Designing a minibinder against an NTF2 family protein

The target was a nuclear transport factor 2 family protein from Actinomycetota, possibly a single domain of it. The site was a helical face rich in alanine, beside a strand and a proline-containing loop.

Target sequence: MTTTINLEATVDTWLQAYGETDAAARTALIEQVWAPEGVLVDPPFTGTGHAEIAALAGAAQGQFPGHTFRRTSELDAHHDLARYTWELVGPDGTVAVAGTDVVLVGGDGKLQYVAGFFGEPAARAA

Starting binder, 91 residues: GESPEELFERKFPELARYFKREEERNPMARIMYEFLPNFYYAYVRELREIEEEEGESEEEIERAIERASERLRRSFEEFMEYMFRRFERQQ

In silico complex, binder last:
Amino acid sequence: MTTTINLEATVDTWLQAYGETDAAARTALIEQVWAPEGVLVDPPFTGTGHAEIAALAGAAQGQFPGHTFRRTSELDAHHDLARYTWELVGPDGTVAVAGTDVVLVGGDGKLQYVAGFFGEPAARAA
Amino acid sequence: GESPEELFERKFPELARYFKREEERNPMARIMYEFLPNFYYAYVRELREIEEEEGESEEEIERAIERASERLRRSFEEFMEYMFRRFERQQ
């Protein structure tokens, strides 16, 4: 059973991995929190398993040097699901991208599925 | 070798042709064509290095890259449509 505190640490470790510049350290963080067949789906890319997710994080980081992710909301969690907002912040404090993740957590407390969305959904058309 | 643009054109020729046609009239297409080739180039390099460290043969590495690239082709198409819709709404 995963408590809210454990899930917050898991999510924050995943967000930390995106900002980790050392490839071995980044892979280690991903292996710590991702299920071995976990699936990442973001608007620009998707990956399955530790190797692909680590490579995606490394490639994304190369496009945003000096940027880090931070969680900007509490977790909104129920059952095995959680959602939270985040920001990608540059070295000068400028927010480059903001969005929302929805995650599915396995019984072992590891990430099974992470889906990201940029920004806010549009208002409903009349 | 291959530059990021040359690699992208070889692996995703339809997307590359689309971006080249659209980049003068659509600022989002220009932004995408600056981002995606560099991202893909870096991704292939990272994945190759990880697979090599795990002791995979060259043949296994090439198959892993091909499977991952097919997933990315779909994601790049989705990303283009996603960003295009968001750009249109800001007007």

Every binding outcome here was computed from predicted structures, and nothing was measured. The binder met the site with its third and fourth helices. Each design made replacements in the template, the best binder up to that point.

When Phe35 to Glu, Glu46 to Asp and Leu47 to Phe went into the binder, predicted affinity fell sharply. Glu35 only grazed target Gln63, where the ring had rested. Asp46 kept the salt bridge to target Arg26 but no longer reached Gly58. Phe47 added contact with target Glu52, yet neighbouring Ile50 lost target Ala55, perhaps displaced by the larger ring.

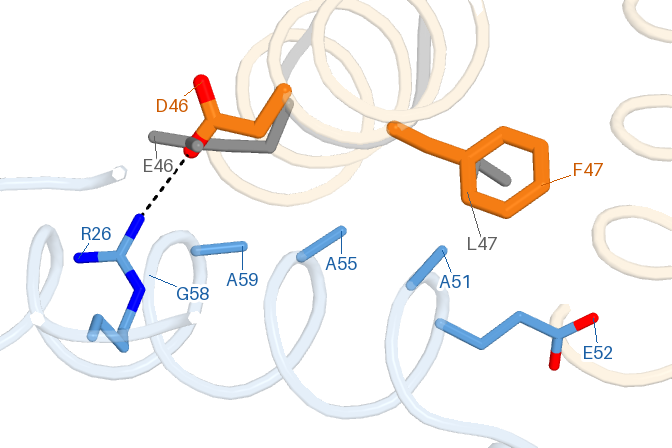
Glu46 to Asp and Leu47 to Phe near target Arg26, Ala51, Glu52 and Ala55, with old side chains gray, new ones orange and target residues blue. The close-ups each come from a single predicted structure, whose polar contacts are dashed; the text goes by what most predictions agree on, which may be fewer bonds.

Next came Tyr43 to Lys, Leu47 to Tyr and Arg71 to Tyr, and the prediction was greatly reduced binding. No reliable pose emerged. The original Tyr43 and Leu47 had covered target Ala51, Ala55 and Leu56, while Arg71 had paired with target Glu52, so both nonpolar and charged contacts were at stake.

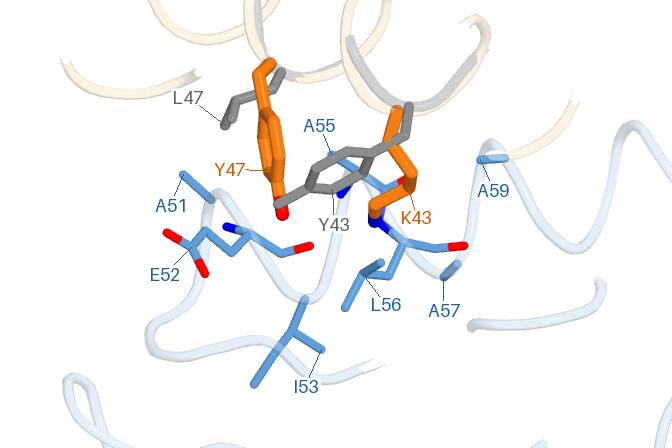
Tyr43 to Lys and Leu47 to Tyr, overlaid on the earlier pose, near target Ala51, Ala55 and Leu56.

With Tyr43 to Arg, Glu46 to Met and Ile50 to Leu, binding was expected to be much poorer. Again the binder could not be placed reliably. All three original residues had touched target Ala55, and a charge at position 43 plausibly suited that nonpolar surface badly.

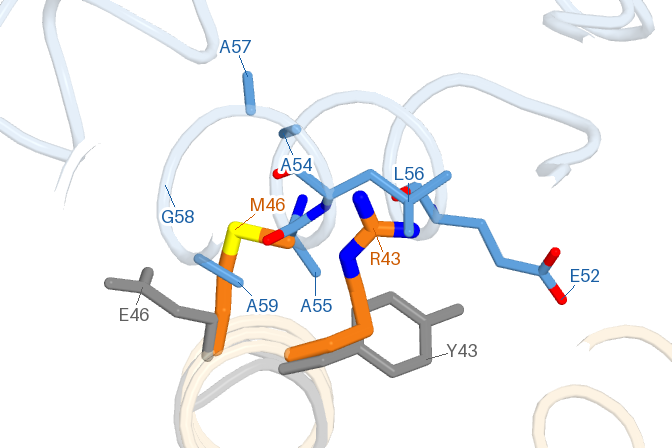
Glu46 to Met and Tyr43 to Arg, overlaid on the earlier pose, near target Ala55, Leu56 and Gly58.

After Phe39 to Met and Glu52 to Arg, the binder was predicted to bind tighter. Met39 gave up target Leu56 but kept Phe45, Ala59, Ala60 and Gln63. Binder Phe35 and Leu36 gained contact with target Pro44, and Leu36 also with Phe45, though binder Tyr82 lost some of its hold. Flexible methionine may have let the helix settle differently. Binder position 52 had no stable contact either way, but its contribution could not be excluded. This design became the template.

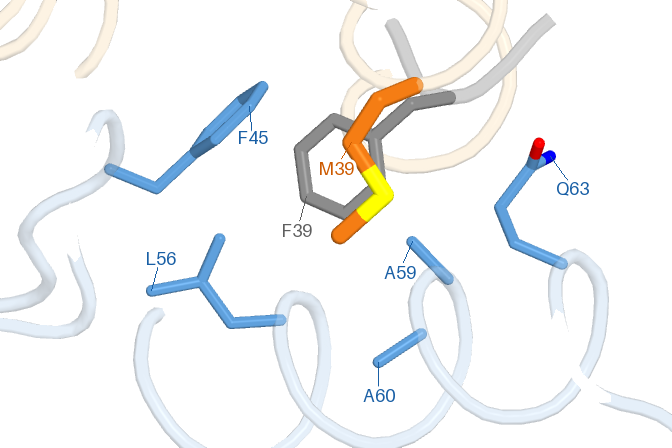
Phe39 to Met among target Phe45, Leu56, Ala59, Ala60 and Gln63.

With Leu47 to Pro and Arg71 to Tyr in place, the binder was modelled as binding far worse. There was no dependable pose. Proline lacks the backbone hydrogen a helix needs, and tyrosine cannot form arginine's salt bridge to target Glu52, so either could have been responsible.

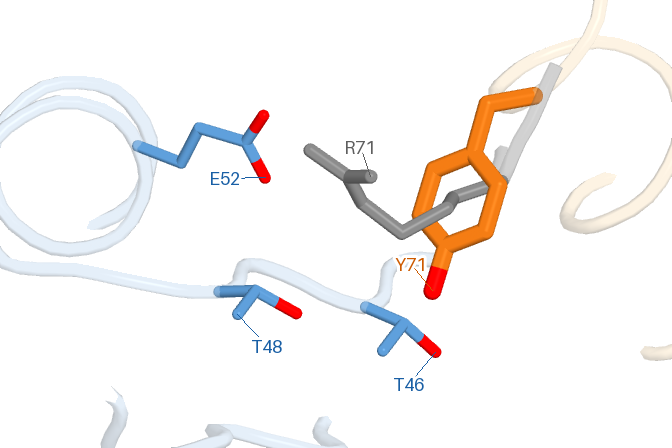
Arg71 to Tyr near target Thr46, Thr48 and Glu52.

For Met39 to Ala with Glu46 to Met, predicted binding strength was far below the template's. Ala39 retained only target Phe45. Met46 still lay against target Ala55 and Gly58, but a neutral side chain could not keep the salt bridge to Arg26.

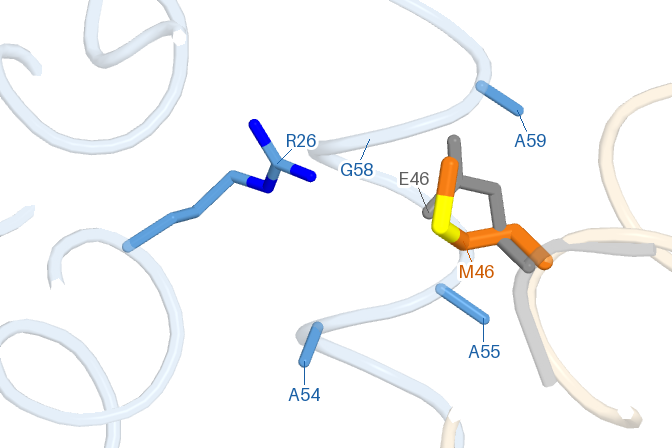
Glu46 to Met near target Arg26, Ala55 and Gly58.

When Tyr40 to Phe, Ile50 to Tyr and Arg71 to Leu went in, modelled affinity dropped steeply. Position 40 brushed target Phe45 as before. Tyr50 reached target Thr27 and hydrogen-bonded to Glu31, but left Ala54 and Ala55, while Leu71 lost target Glu52. The new hydrogen bond apparently did not repay those losses.

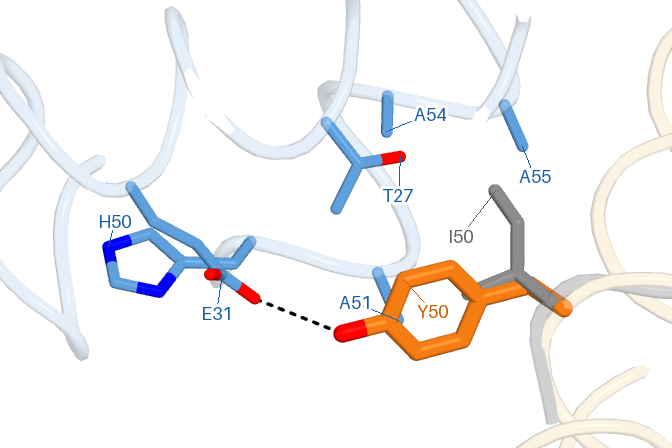
Ile50 to Tyr near target Thr27, Glu31, Ala51, Ala54 and Ala55.

Then came Leu47 to Arg and Arg89 to Met, and the prediction was much weaker binding. Arg47 kept leucine's partners and added a salt bridge to target Glu52, and Met89 settled against target Ala122. Other contacts shifted both ways, with binder Leu36 and Phe76 losing target Phe45. The contacts did not readily explain so large a fall.

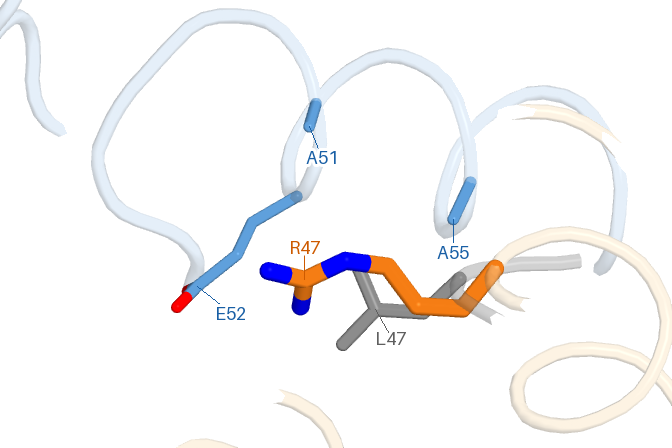
Leu47 to Arg beside target Ala51, Glu52 and Ala55.

With Phe35 to Tyr, Ser75 to His and Phe76 to Tyr, binding was expected to be poorer. Tyr35 left target Pro44. His75 traded serine's hydrogen bond to the Pro44 backbone for bonds to the backbone of target Asp42 and Phe45. Tyr76 stayed on target Pro44 and Phe45, where its hydroxyl may have been awkward to bury.

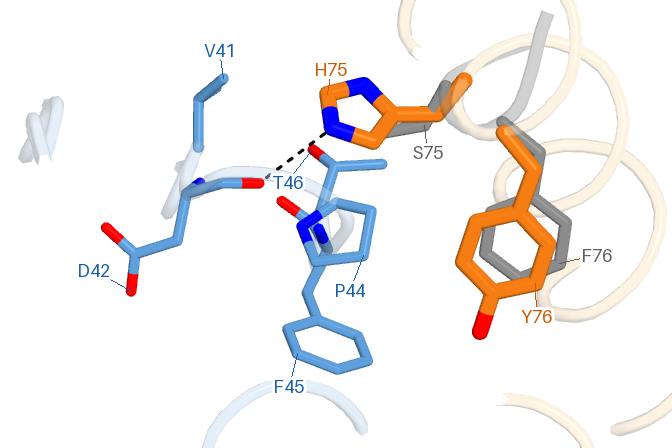
Ser75 to His and Phe76 to Tyr near target Asp42, Pro44, Phe45 and Thr46.

After Leu47 to Val, Ala68 to Gly and Ser75 to Ala, the binder was predicted to bind far more loosely. The shorter Val47 lost target Ala51 and Glu52 and scarcely reached Ala55. Ala75 touched target Phe45 but had no hydroxyl for the Pro44 backbone. Gly68 changed little at the interface, though glycine tends to weaken helices.

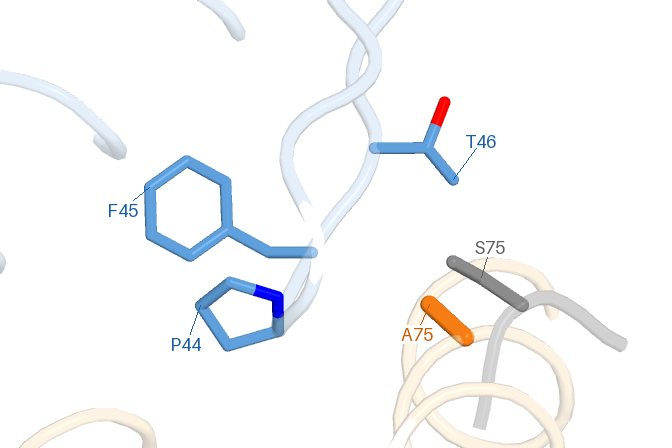
Ser75 to Ala beside target Pro44, Phe45 and Thr46.

With Phe35 to Asn, Leu36 to Gly and Ser75 to Asp in place, computed binding was much worse. Asn35 lost target Pro44, and Gly36 lost both Pro44 and Phe45. Asp75 hydrogen-bonded to target Thr46 instead of Pro44, which seemingly could not make up for the missing nonpolar cover.

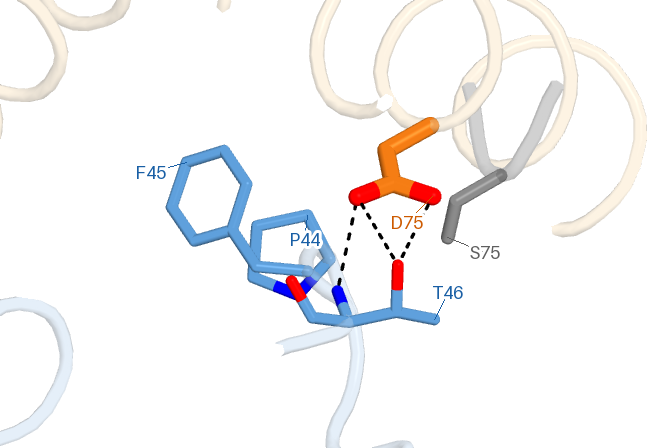
Ser75 to Asp beside target Pro44, Phe45 and Thr46.

For Asn38 to Pro, Glu51 to Leu and Phe79 to Tyr, predicted binding strength was higher than the template's. Tyr79 lay on target Pro43 and Pro44 just as phenylalanine had, a pairing that suits flat rings. Positions 38 and 51 remained marginal, near target Gln63 and Ala51 respectively, and binder Phe35 lost target Pro44. The contacts did not explain the gain, and no single replacement could be credited. This design became the template.

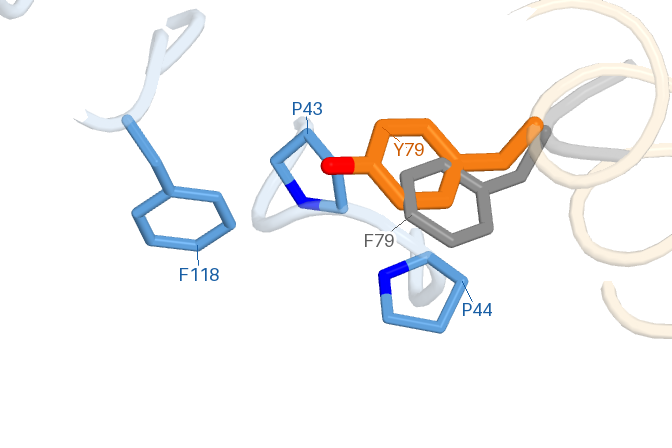
Phe79 to Tyr near target Pro43, Pro44 and Phe118.

When Glu54 to Lys and Arg86 to Glu went in, predicted affinity held about steady. Lys54 turned a like-charge encounter with target Glu31 into a salt bridge, while Glu86 lost a hydrogen bond to the backbone of target Glu120. The effects may have cancelled, or both may have been small. The template was kept.

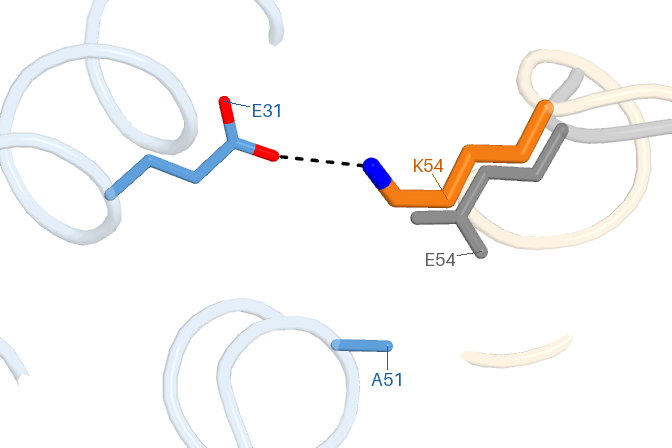
Glu54 to Lys near target Glu31 and Ala51.

Next came Phe76 to Tyr and Tyr79 to Lys, and the prediction was reduced binding. Tyr76 again kept its partners, but Lys79 abandoned target Pro43 and Pro44 and only skimmed Val41. Losing that ring was a plausible cause, although Tyr76 had also appeared in an earlier design predicted to be weaker.

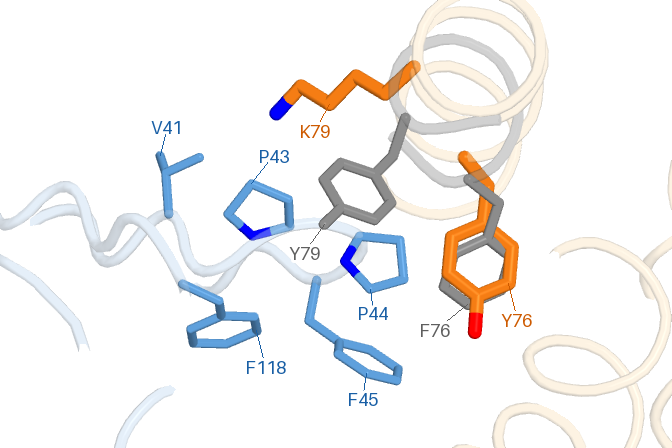
Phe76 to Tyr and Tyr79 to Lys near target Val41, Pro43, Pro44 and Phe45.

With Met39 to Gly and Glu54 to Asp, binding was expected to be comparable. Gly39 kept only faint contact with target Phe45, Ala59 and Gln63, and the shorter Asp54 withdrew from target Glu31. Relieved repulsion may have offset the lost packing, or Met39 may have mattered less than its contacts suggested. That hinted that losing the Glu46 salt bridge had hurt the earlier Ala39 design. The template stayed.

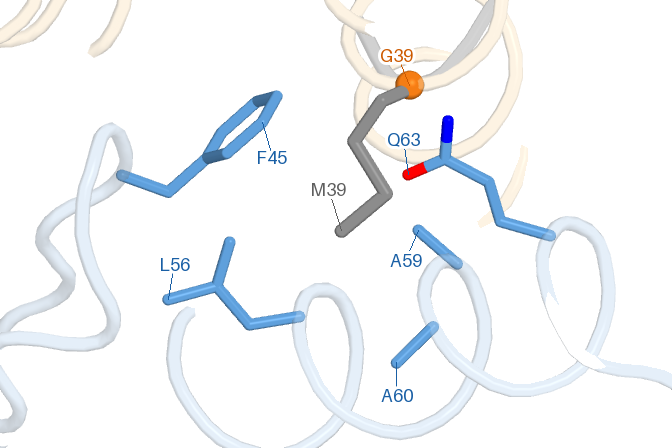
Met39 to Gly near target Phe45, Ala59, Ala60 and Gln63.

After Leu72 to Ala and Ser75 to Phe, the binder was predicted to bind more loosely. Ala72 no longer reached target Phe45 and Thr46. Phe75 spread over target Val41, Pro43, Pro44 and Phe45 but gave up the backbone hydrogen bond, and its broader contact apparently did not compensate.

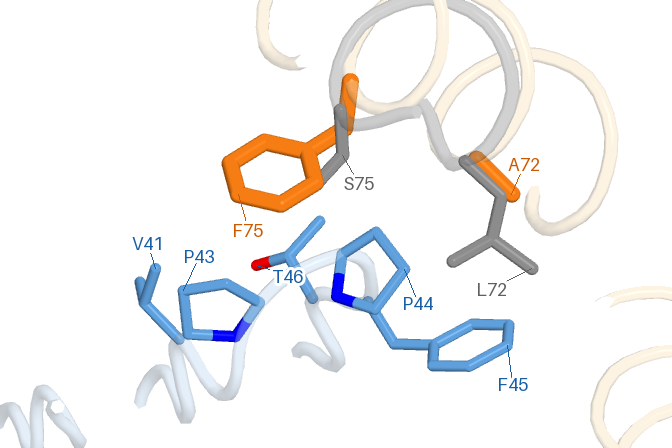
Ser75 to Phe and Leu72 to Ala near target Pro43, Pro44, Phe45 and Thr46.

The best design overall therefore carried Asn38 to Pro, Phe39 to Met, Glu51 to Leu, Glu52 to Arg and Phe79 to Tyr. It was predicted to bind far better than the starting binder, with a confidently modelled interface.

Final binder: GESPEELFERKFPELARYFKREEERNPMARIMYEFLPPMYYAYVRELREILREEGESEEEIERAIERASERLRRSFEEYMEYMFRRFERQQ

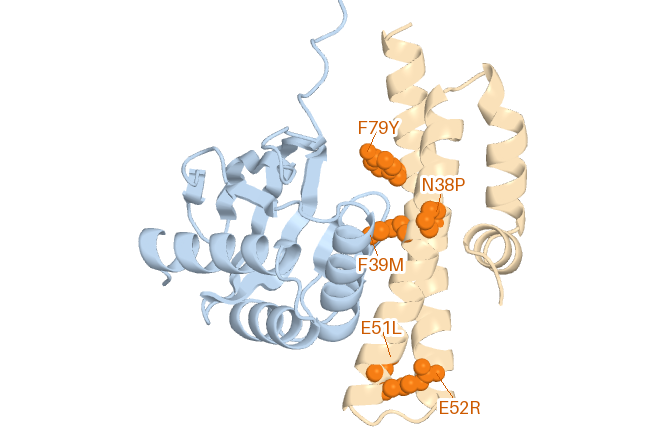
The final complex, with the target pale blue, the binder pale orange and side chains that differ from the start as orange spheres.

So what did this target want? Because replacements always came in groups, the lessons are inferences. The predictions favored covering the target helix around Ala51, Ala55 and Leu56 with binder Tyr43, Leu47 and Ile50, flanked by an acid and a base: binder Glu46 for target Arg26, and binder Arg71 for target Glu52. Over target Pro43, Pro44 and Phe45, they favored nonpolar Leu36, Leu72 and Phe76, an aromatic ring at 79, and a small serine at 75 bonding to the backbone. Methionine at binder position 39 belonged to the best design, though bulk there did not seem essential, and positions 54 and 86 looked tolerant.

The predictions argued against putting a charge at binder position 43, replacing Leu47 with anything tried, removing either flanking salt bridge, or trading nonpolar cover for an extra polar contact.